Biochemist: The target is a DUF2867 domain-containing protein from Actinomycetes, and the binder is a 65-residue minibinder.
Target sequence: MRAWTLGAMRPASRLDLFIPKWDMREVHRLRVDAPRDRVMAAVSEVTWGEARVARLLPLLIRNRLPGGEPIIDTFGGLAGALDKQADEFVFGAIDPLTDDAPTVKGLTAVDYRSFAEPGHAKIAFNFRYDRGVLSTETRIAVTDGRSRLKFRVYWALIRFGSGLTRLSMLYAIRRRVLRGG
Starting binder sequence: ESKLLTAYMIMNWLQVILMYALKDFLDEHGEAEPDSPAVKLARFLYDILAGEFRRFERRVREAEQ

The two are predicted to dock like this:
Amino acid sequence: MRAWTLGAMRPASRLDLFIPKWDMREVHRLRVDAPRDRVMAAVSEVTWGEARVARLLPLLIRNRLPGGEPIIDTFGGLAGALDKQADEFVFGAIDPLTDDAPTVKGLTAVDYRSFAEPGHAKIAFNFRYDRGVLSTETRIAVTDGRSRLKFRVYWALIRFGSGLTRLSMLYAIRRRVLRGG
Amino acid sequence: ESKLLTAYMIMNWLQVILMYALKDFLDEHGEAEPDSPAVKLARFLYDILAGEFRRFERRVREAEQ
Repeated sequence: MRAWTLGAMRPASRLDLFIPKWDMREVHRLRVDAPRDRVMAAVSEVTWGEARVARLLPLLIRNRLPGGEPIIDTFGGLAGALDKQADEFVFGAIDPLTDDAPTVKGLTAVDYRSFAEPGHAKIAFNFRYDRGVLSTETRIAVTDGRSRLKFRVYWALIRFGSGLTRLSMLYAIRRRVLRGG
Repeated sequence: ESKLLTAYMIMNWLQVILMYALKDFLDEHGEAEPDSPAVKLARFLYDILAGEFRRFERRVREAEQ
């Protein structure tokens, strides 16, 4: 069922514009029966206070929550907003994996795709709505083999938590859509 | 103080919890049992997680300037 086959008529996701070849990939999906524009508006509007994972963090980490801030605005600060369509928002970051690798700033979509300097992880993710299904996909491409092994260990340690966070966001978006409806 | 750092910790809550747990373990056992397999593994994992956190802090600091 998680087939690589996408409809014969169009490409799957605009993530193909940024990370067409990847080392790691995860997708989370949730059915949301509502008009596309309402779902994507909810993606833009959902706040950290609406995500249940954020409500548990004060108990665990003892930090203040940015409860009223839209999640997507935070993504603009943590990662760059790379693409915004009626049915899909794409964000991307390029993280240094060594202490001497430079921070990467201000890339265009073309520069992001072609970026290949060693010692970095290219991380891109989306929110996409297609025929009743809201999804978020993450793709990761590491720019050199030595860094890739270390990053696979890192990802193995944290991927379960990352997955729960993504699901919490999808559920919060659905609750917001249903509340408005 | 940083909204971005707080958001990172929410996004990566498991990383933060593991870092705290590994740090506490290393503070308690690291000098007493430096050659134990558990201490060696904890240092390896901590260095990976803390390295990613440190580089993210650098990115946030540079973005806020």
Nothing here comes from the lab: the structures are computed, and each effect on binding is called from how a structure prediction model scores the interface. The first variant changes three residues on the binder's helix 3: I48→L + R54→Q + R55→N. Does it compromise binding relative to the starting design?

Structural biologist: Yes, binding is predicted to be weaker, so the starting design remains the best design so far. R54 and R55 both form salt bridges with the target's D99, and both are lost. N55 still hydrogen-bonds to the backbone of P96 and L97 but no longer reaches T98. L48 keeps V153 and trades Y154 for K150. The likely reason is charge: neither Q nor N can pair with an aspartate as arginine does. The three substitutions can't be separated, though.

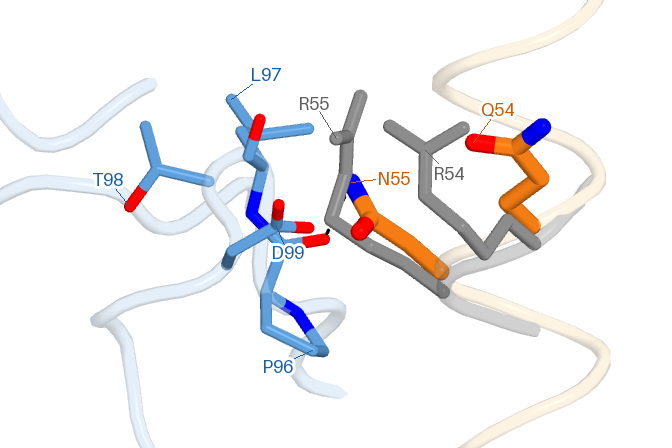
Close-up of R54→Q and R55→N near the target's P96, L97, T98 and D99, with the old side chains gray, the new ones orange and the target's residues blue. Dashes in these pictures mark polar contacts in a single prediction; only those that persist from model to model count as bonds in the text.

Biochemist: Next, A7→P on helix 1 with F56→Y on helix 3. Is binding to the target preserved?

Structural biologist: Yes, essentially preserved in the prediction, and with no gain the starting design stays in place. A7 packs against the target's T74; P7 does too, and adds W48. F56 and Y56 both rest on L78. Tyrosine is phenylalanine plus a hydroxyl, so it probably fills the same space.

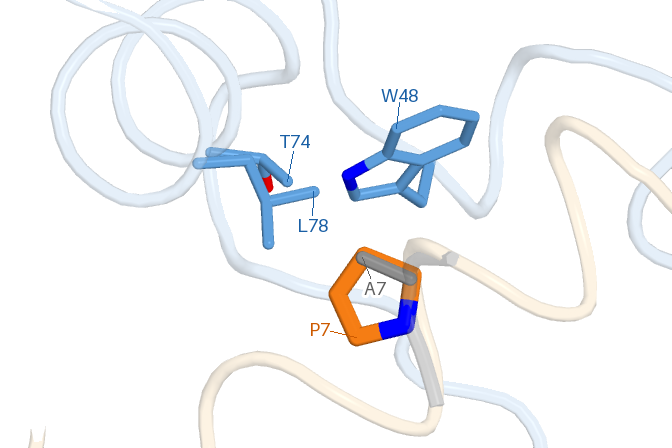
Close-up of A7→P with the target's W48, T74 and L78.

Biochemist: True or false: L4→F on helix 1 + I17→Q on helix 2 + R59→L on helix 3 strengthens binding to the target.

Structural biologist: False; predicted binding gets much weaker, and the starting design is kept. The model no longer places this variant reliably, so there are no new contacts to compare. In the starting design, L4 packs on the target's G77 and L78, and I17 only grazes L60. R59 does more: a salt bridge with D95, a hydrogen bond to the backbone of L78, and packing on T103. Leucine can't replace that charge, which may contribute, but the blame can't be assigned among the three.

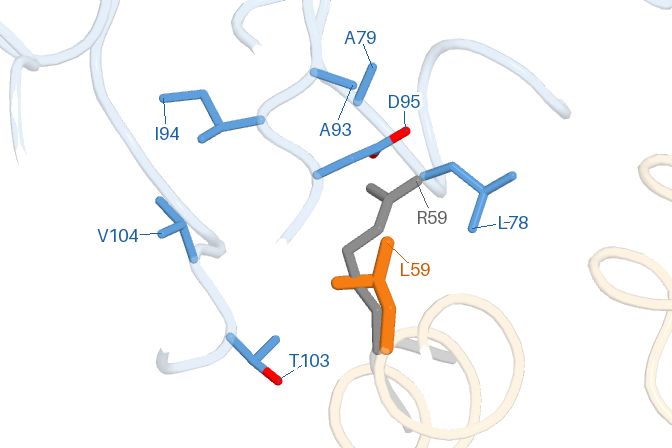
Close-up of R59→L with target residues including L78, D95 and T103.

Biochemist: Now T6→I on helix 1 + E52→M on helix 3. With respect to the target, does this variant bind more tightly than the best design so far?

Structural biologist: Yes, it is predicted to bind more tightly, and both substitutions are carried forward. E52 packs on the target's Y154; M52 keeps that contact and adds L97. T6 sits against R64, whereas I6 makes only slight contact with I61. Nearby, I10 loses A54. A plausible reason is that methionine offers a greasy side chain to a greasy patch where glutamate brought a charge.

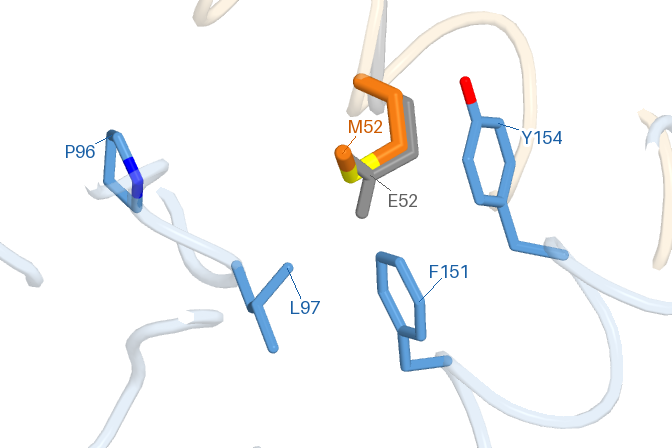
Close-up of E52→M with the target's P96, L97, F151 and Y154.

Biochemist: On that new background, take A7→G on helix 1 + L45→W and R55→Y on helix 3. Does this compromise binding?

Structural biologist: Yes, severely, according to the prediction, so the best design so far is unchanged. The model loses confidence in how the binder sits, leaving only the old contacts to reason from. A7 lightly touches the target's T74 and L78, and L45 packs on L157. R55 packs on P96, L97 and T98, hydrogen-bonds to the backbone of P96 and L97, and pairs with D99. Tyrosine has no positive charge to offer D99, which may matter, but the glycine or the bulky tryptophan could be equally responsible.

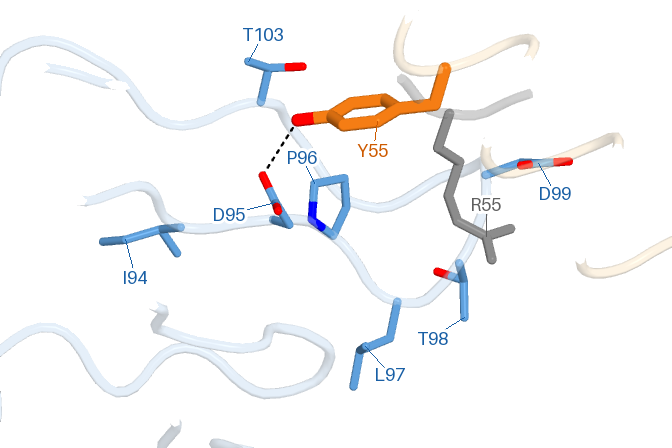
Close-up of R55→Y with target residues including P96, L97, T98 and D99.

Biochemist: Three substitutions at the start of the binder: E1→M in the leading loop, with L4→F and M11→E on helix 1. Is binding preserved?

Structural biologist: Preserved and improved, by the model's estimate, and all three are kept. M11 packs on the target's W48, F75 and M169. E11 gives up F75 and M169 but forms a salt bridge with R166, and its backbone hydrogen-bonds to T165. M1 gains packing on I61, where E1 had no steady contact, and F4 moves from G77 and L78 to T74. Opposite charges at E11 and R166 probably help, though the gain belongs to the set of three.

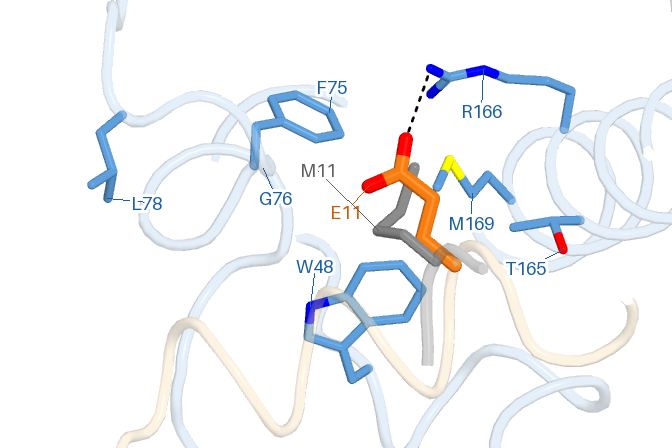
Close-up of M11→E with target residues including W48, F75, T165, R166 and M169.

Biochemist: True or false: M9→R on helix 1 + V16→F on helix 2 + F44→Y on helix 3 strengthens binding.

Structural biologist: True, binding is predicted to improve, and the trio joins the best design so far. The direct contacts don't explain it well. R9 packs on the target's I61 just as M9 did, while F16 touches L60, and Y44 touches V153, more lightly than the residues they replace. Around them, I6 gains I61 and Y20 gains L60, but I17 loses L60. The cause stays open.

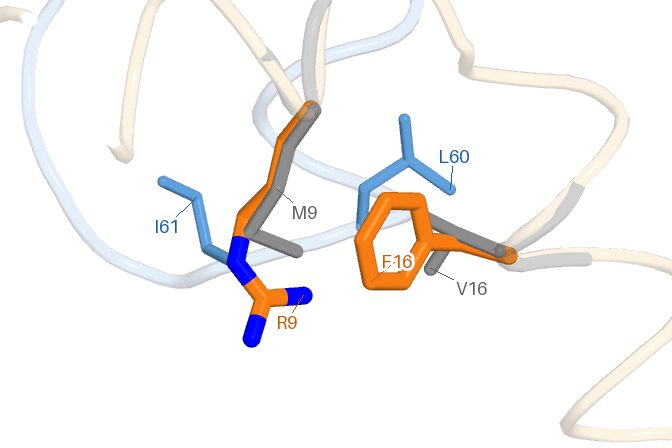
Close-up of M9→R and V16→F with the target's L60 and I61.

Biochemist: Then R9→N on helix 1 + N12→E in the loop after it + R58→Y on helix 3. Does this variant bind more tightly than the best design so far?

Structural biologist: No; modelled binding is far weaker, and the variant is dropped. Again the binder has no dependable placement. Before the change, R9 packs on the target's I61 and N12 merely brushes Y154. R58 hydrogen-bonds to the backbone of D99 and A101 and to T103. Tyrosine has fewer hydrogen-bonding groups than arginine and probably can't cover all of those, but the other two substitutions may share the blame.

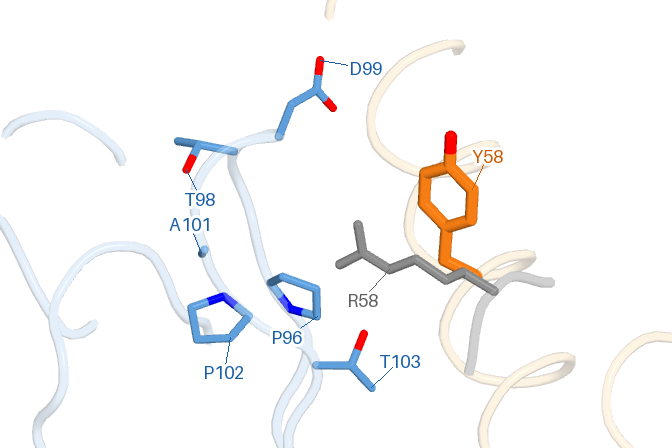
Close-up of R58→Y with target residues including D99, A101 and T103.

Biochemist: What about a gentler change on helix 3, R55→K + R58→K, which keeps both positive charges? Does it compromise binding?

Structural biologist: Yes, the prediction is weaker binding, so both arginines stay. K55 still packs on the target's P96, L97 and T98 and keeps its salt bridge with D99, but loses the hydrogen bonds to the backbone of P96 and L97. K58 loses its hydrogen bonds and is left with a faint touch on T103. The unchanged R54 also loses its salt bridge with D99. The inference is that charge alone isn't enough here: lysine has fewer hydrogen-bonding groups than arginine.

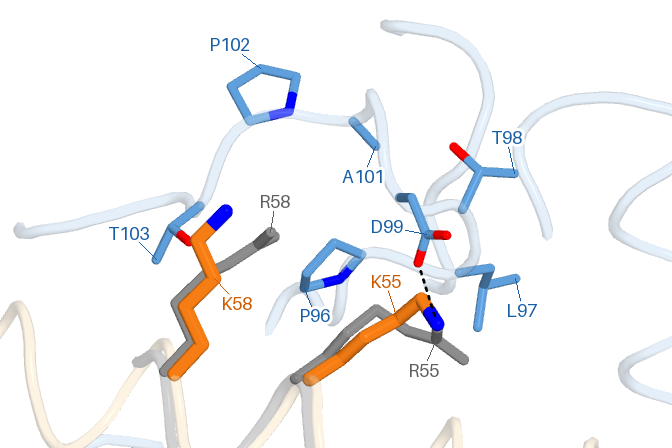
Close-up of R55→K and R58→K with target residues including P96, L97, D99, A101 and T103.

Biochemist: E11→V on helix 1 + L18→A on helix 2. Is binding to the target preserved?

Structural biologist: No, it's predicted to be reduced, and the variant isn't adopted. V11 packs on the target's F75 but loses W48, the salt bridge with R166 and the backbone hydrogen bond to T165. L18 packs on L157, while A18 has no steady contact. Alanine is probably too short to reach, and valine has no charge for R166; which loss costs more is unknown.

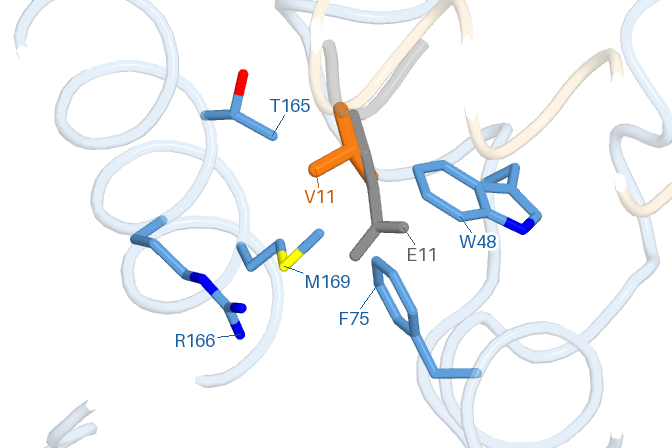
Close-up of E11→V with target residues including W48, F75, T165 and R166.

Biochemist: True or false: L14→F and A32→E on helix 2, with L45→F on helix 3, strengthens binding.

Structural biologist: False; predicted binding is essentially unchanged, and the best design so far stands. F14 keeps the target's G161 and swaps I158 for F160. F45 keeps L157 and adds V153. Position 32 has no steady contact either way. Phenylalanine is larger than leucine but still hydrophobic, which probably explains why both sites accept it. Elsewhere, M1 and I6 lose their packing on I61.

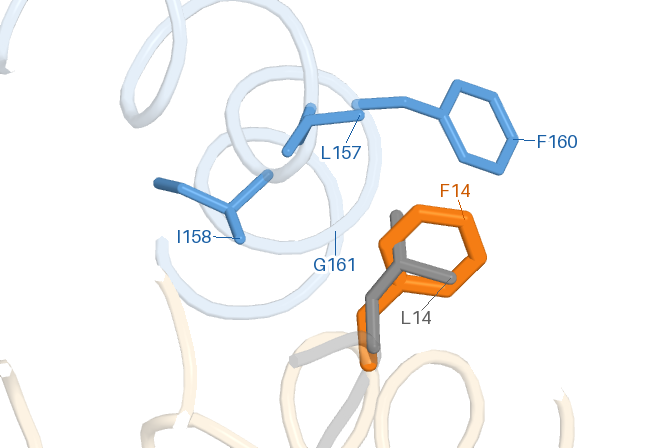
Close-up of L14→F with the target's L157, I158, F160 and G161.

Biochemist: M1→Q in the leading loop + R59→H on helix 3. Does it bind more tightly?

Structural biologist: No, binding is expected to be about the same, so nothing is carried forward. Q1 gives up the target's I61 for a faint touch on N63. H59 loses the salt bridge with D95 but still packs on T103. Since the prediction holds without that salt bridge, it may not be decisive, although E62 gains a backbone hydrogen bond to K105 that could compensate.

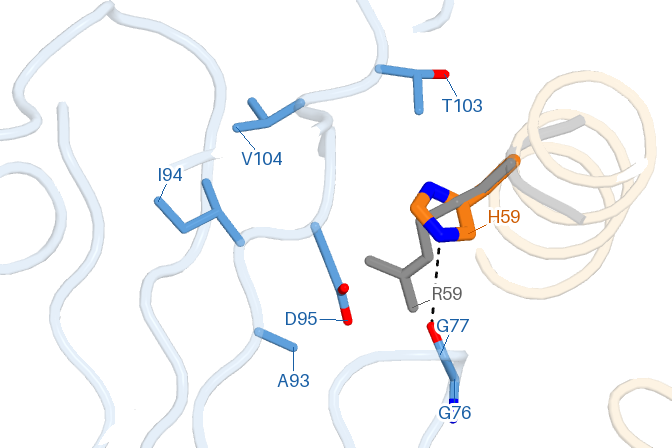
Close-up of R59→H with target residues including D95 and T103.

Biochemist: E11→L on helix 1 + L18→F on helix 2 + M52→Q on helix 3. Does this compromise binding?

Structural biologist: Yes, the model predicts weaker binding, and the variant is set aside. L11 packs on the target's W48, F75 and M169 but loses both T165 and R166. F18 still packs on L157. Q52 keeps Y154 and loses L97 and F151, perhaps because a polar side chain suits that greasy patch less well than methionine. The separate contributions aren't resolved.

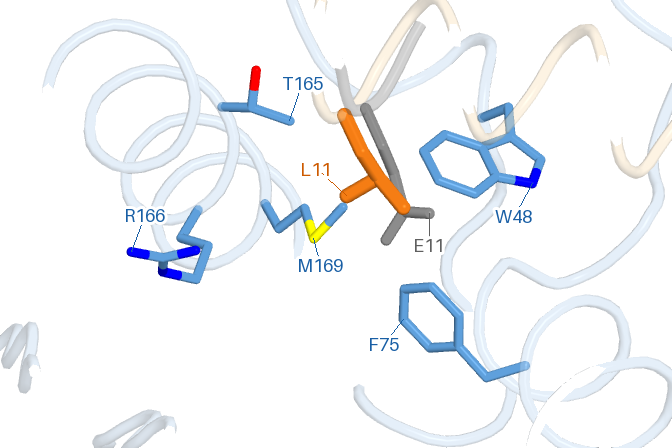
Close-up of E11→L with target residues including W48, F75, T165, R166 and M169.

Biochemist: F4→L and I10→F on helix 1, with Q15→Y on helix 2. Is binding preserved?

Structural biologist: No, it's sharply reduced in the prediction, and the best design so far is retained. L4 returns to the target's G77 and L78. F10 keeps W48 and L57, loses V53 and A54, and picks up I61 and L65. Y15 still packs on Y154 and adds I158, but the hydrogen bond to Y154 is gone. A bulkier ring at position 10 may fit poorly, yet the contacts alone don't account for so large a drop.

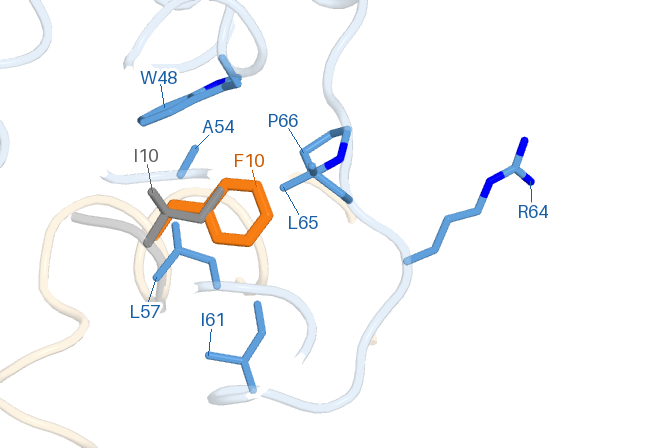
Close-up of I10→F with target residues including W48, A54, L57, I61 and L65.

Biochemist: True or false: E11→F on helix 1 + Q15→M on helix 2 + R59→G on helix 3 strengthens binding.

Structural biologist: False; binding is predicted to be much weaker, and the variant is rejected. F11 packs on the target's T165 but loses W48 and the salt bridge with R166. M15 packs on I158 and loses the hydrogen bond to Y154. G59 loses the salt bridge with D95 and only skims T103 and K105. Three polar or charged side chains go at once, which plausibly adds up, but no single one can be blamed.

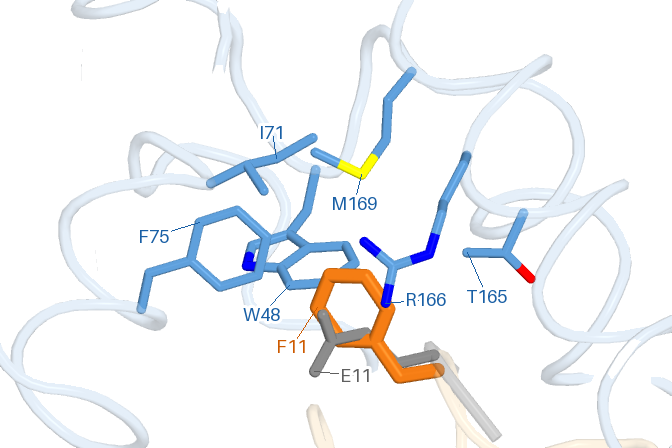
Close-up of E11→F with target residues including W48, F75, T165, R166 and M169.

Biochemist: So which design ends up best?

Structural biologist: The one carrying T6→I + E52→M, then E1→M + L4→F + M11→E, then M9→R + V16→F + F44→Y. It is predicted to bind far better than the starting design.
Final binder sequence: MSKFLIAYRIENWLQFILMYALKDFLDEHGEAEPDSPAVKLARYLYDILAGMFRRFERRVREAEQ

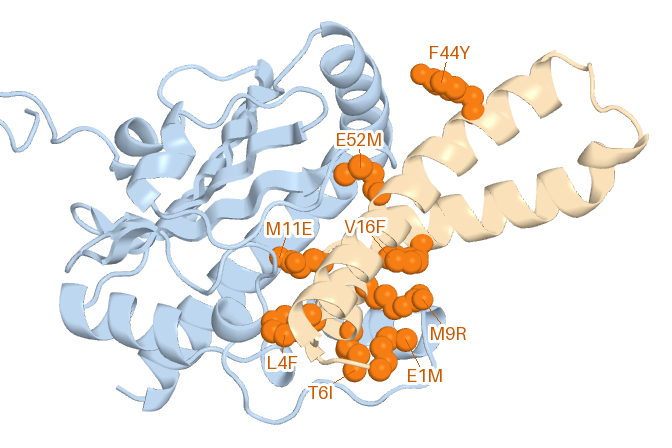
The whole final complex, with the target pale blue, the binder pale orange and the side chains that differ from the start shown as orange spheres.

Biochemist: What does this target want from a binder?

Structural biologist: The predictions favor three things. First, arginines on helix 3 facing the target's 95–103 stretch. R55 and R58 reach backbone there, and R55 also pairs with D99, as does R54. Every variant that replaces R55 or R58 is predicted to do worse, even with lysine, though never as a single change. R59 is less clear: histidine is tolerated, while leucine and glycine appear only in variants that fall badly.

Second, hydrophobic side chains of the right size against the greasy surface. I10 sits among W48, V53, A54 and L57, and its one replacement, phenylalanine, comes with a large loss. L14 and L45 pack near I158 and L157 and seem to accept phenylalanine, but tryptophan at 45 appears in a variant that fails badly. L18 also meets L157; alanine loses that contact, and phenylalanine keeps it, in variants that both weaken. At 52, methionine looks better than glutamate or glutamine beside L97 and Y154.

Third, a few polar partners within that surface. E11 faces R166, and valine, leucine and phenylalanine there all accompany weaker predictions. Q15 hydrogen-bonds to Y154, and both variants that remove it drop sharply.

So avoid trading the arginines for shorter or uncharged side chains, and avoid making position 11 greasy. Most of these substitutions were tested in groups, so each lesson is a lead to test singly, not a settled rule.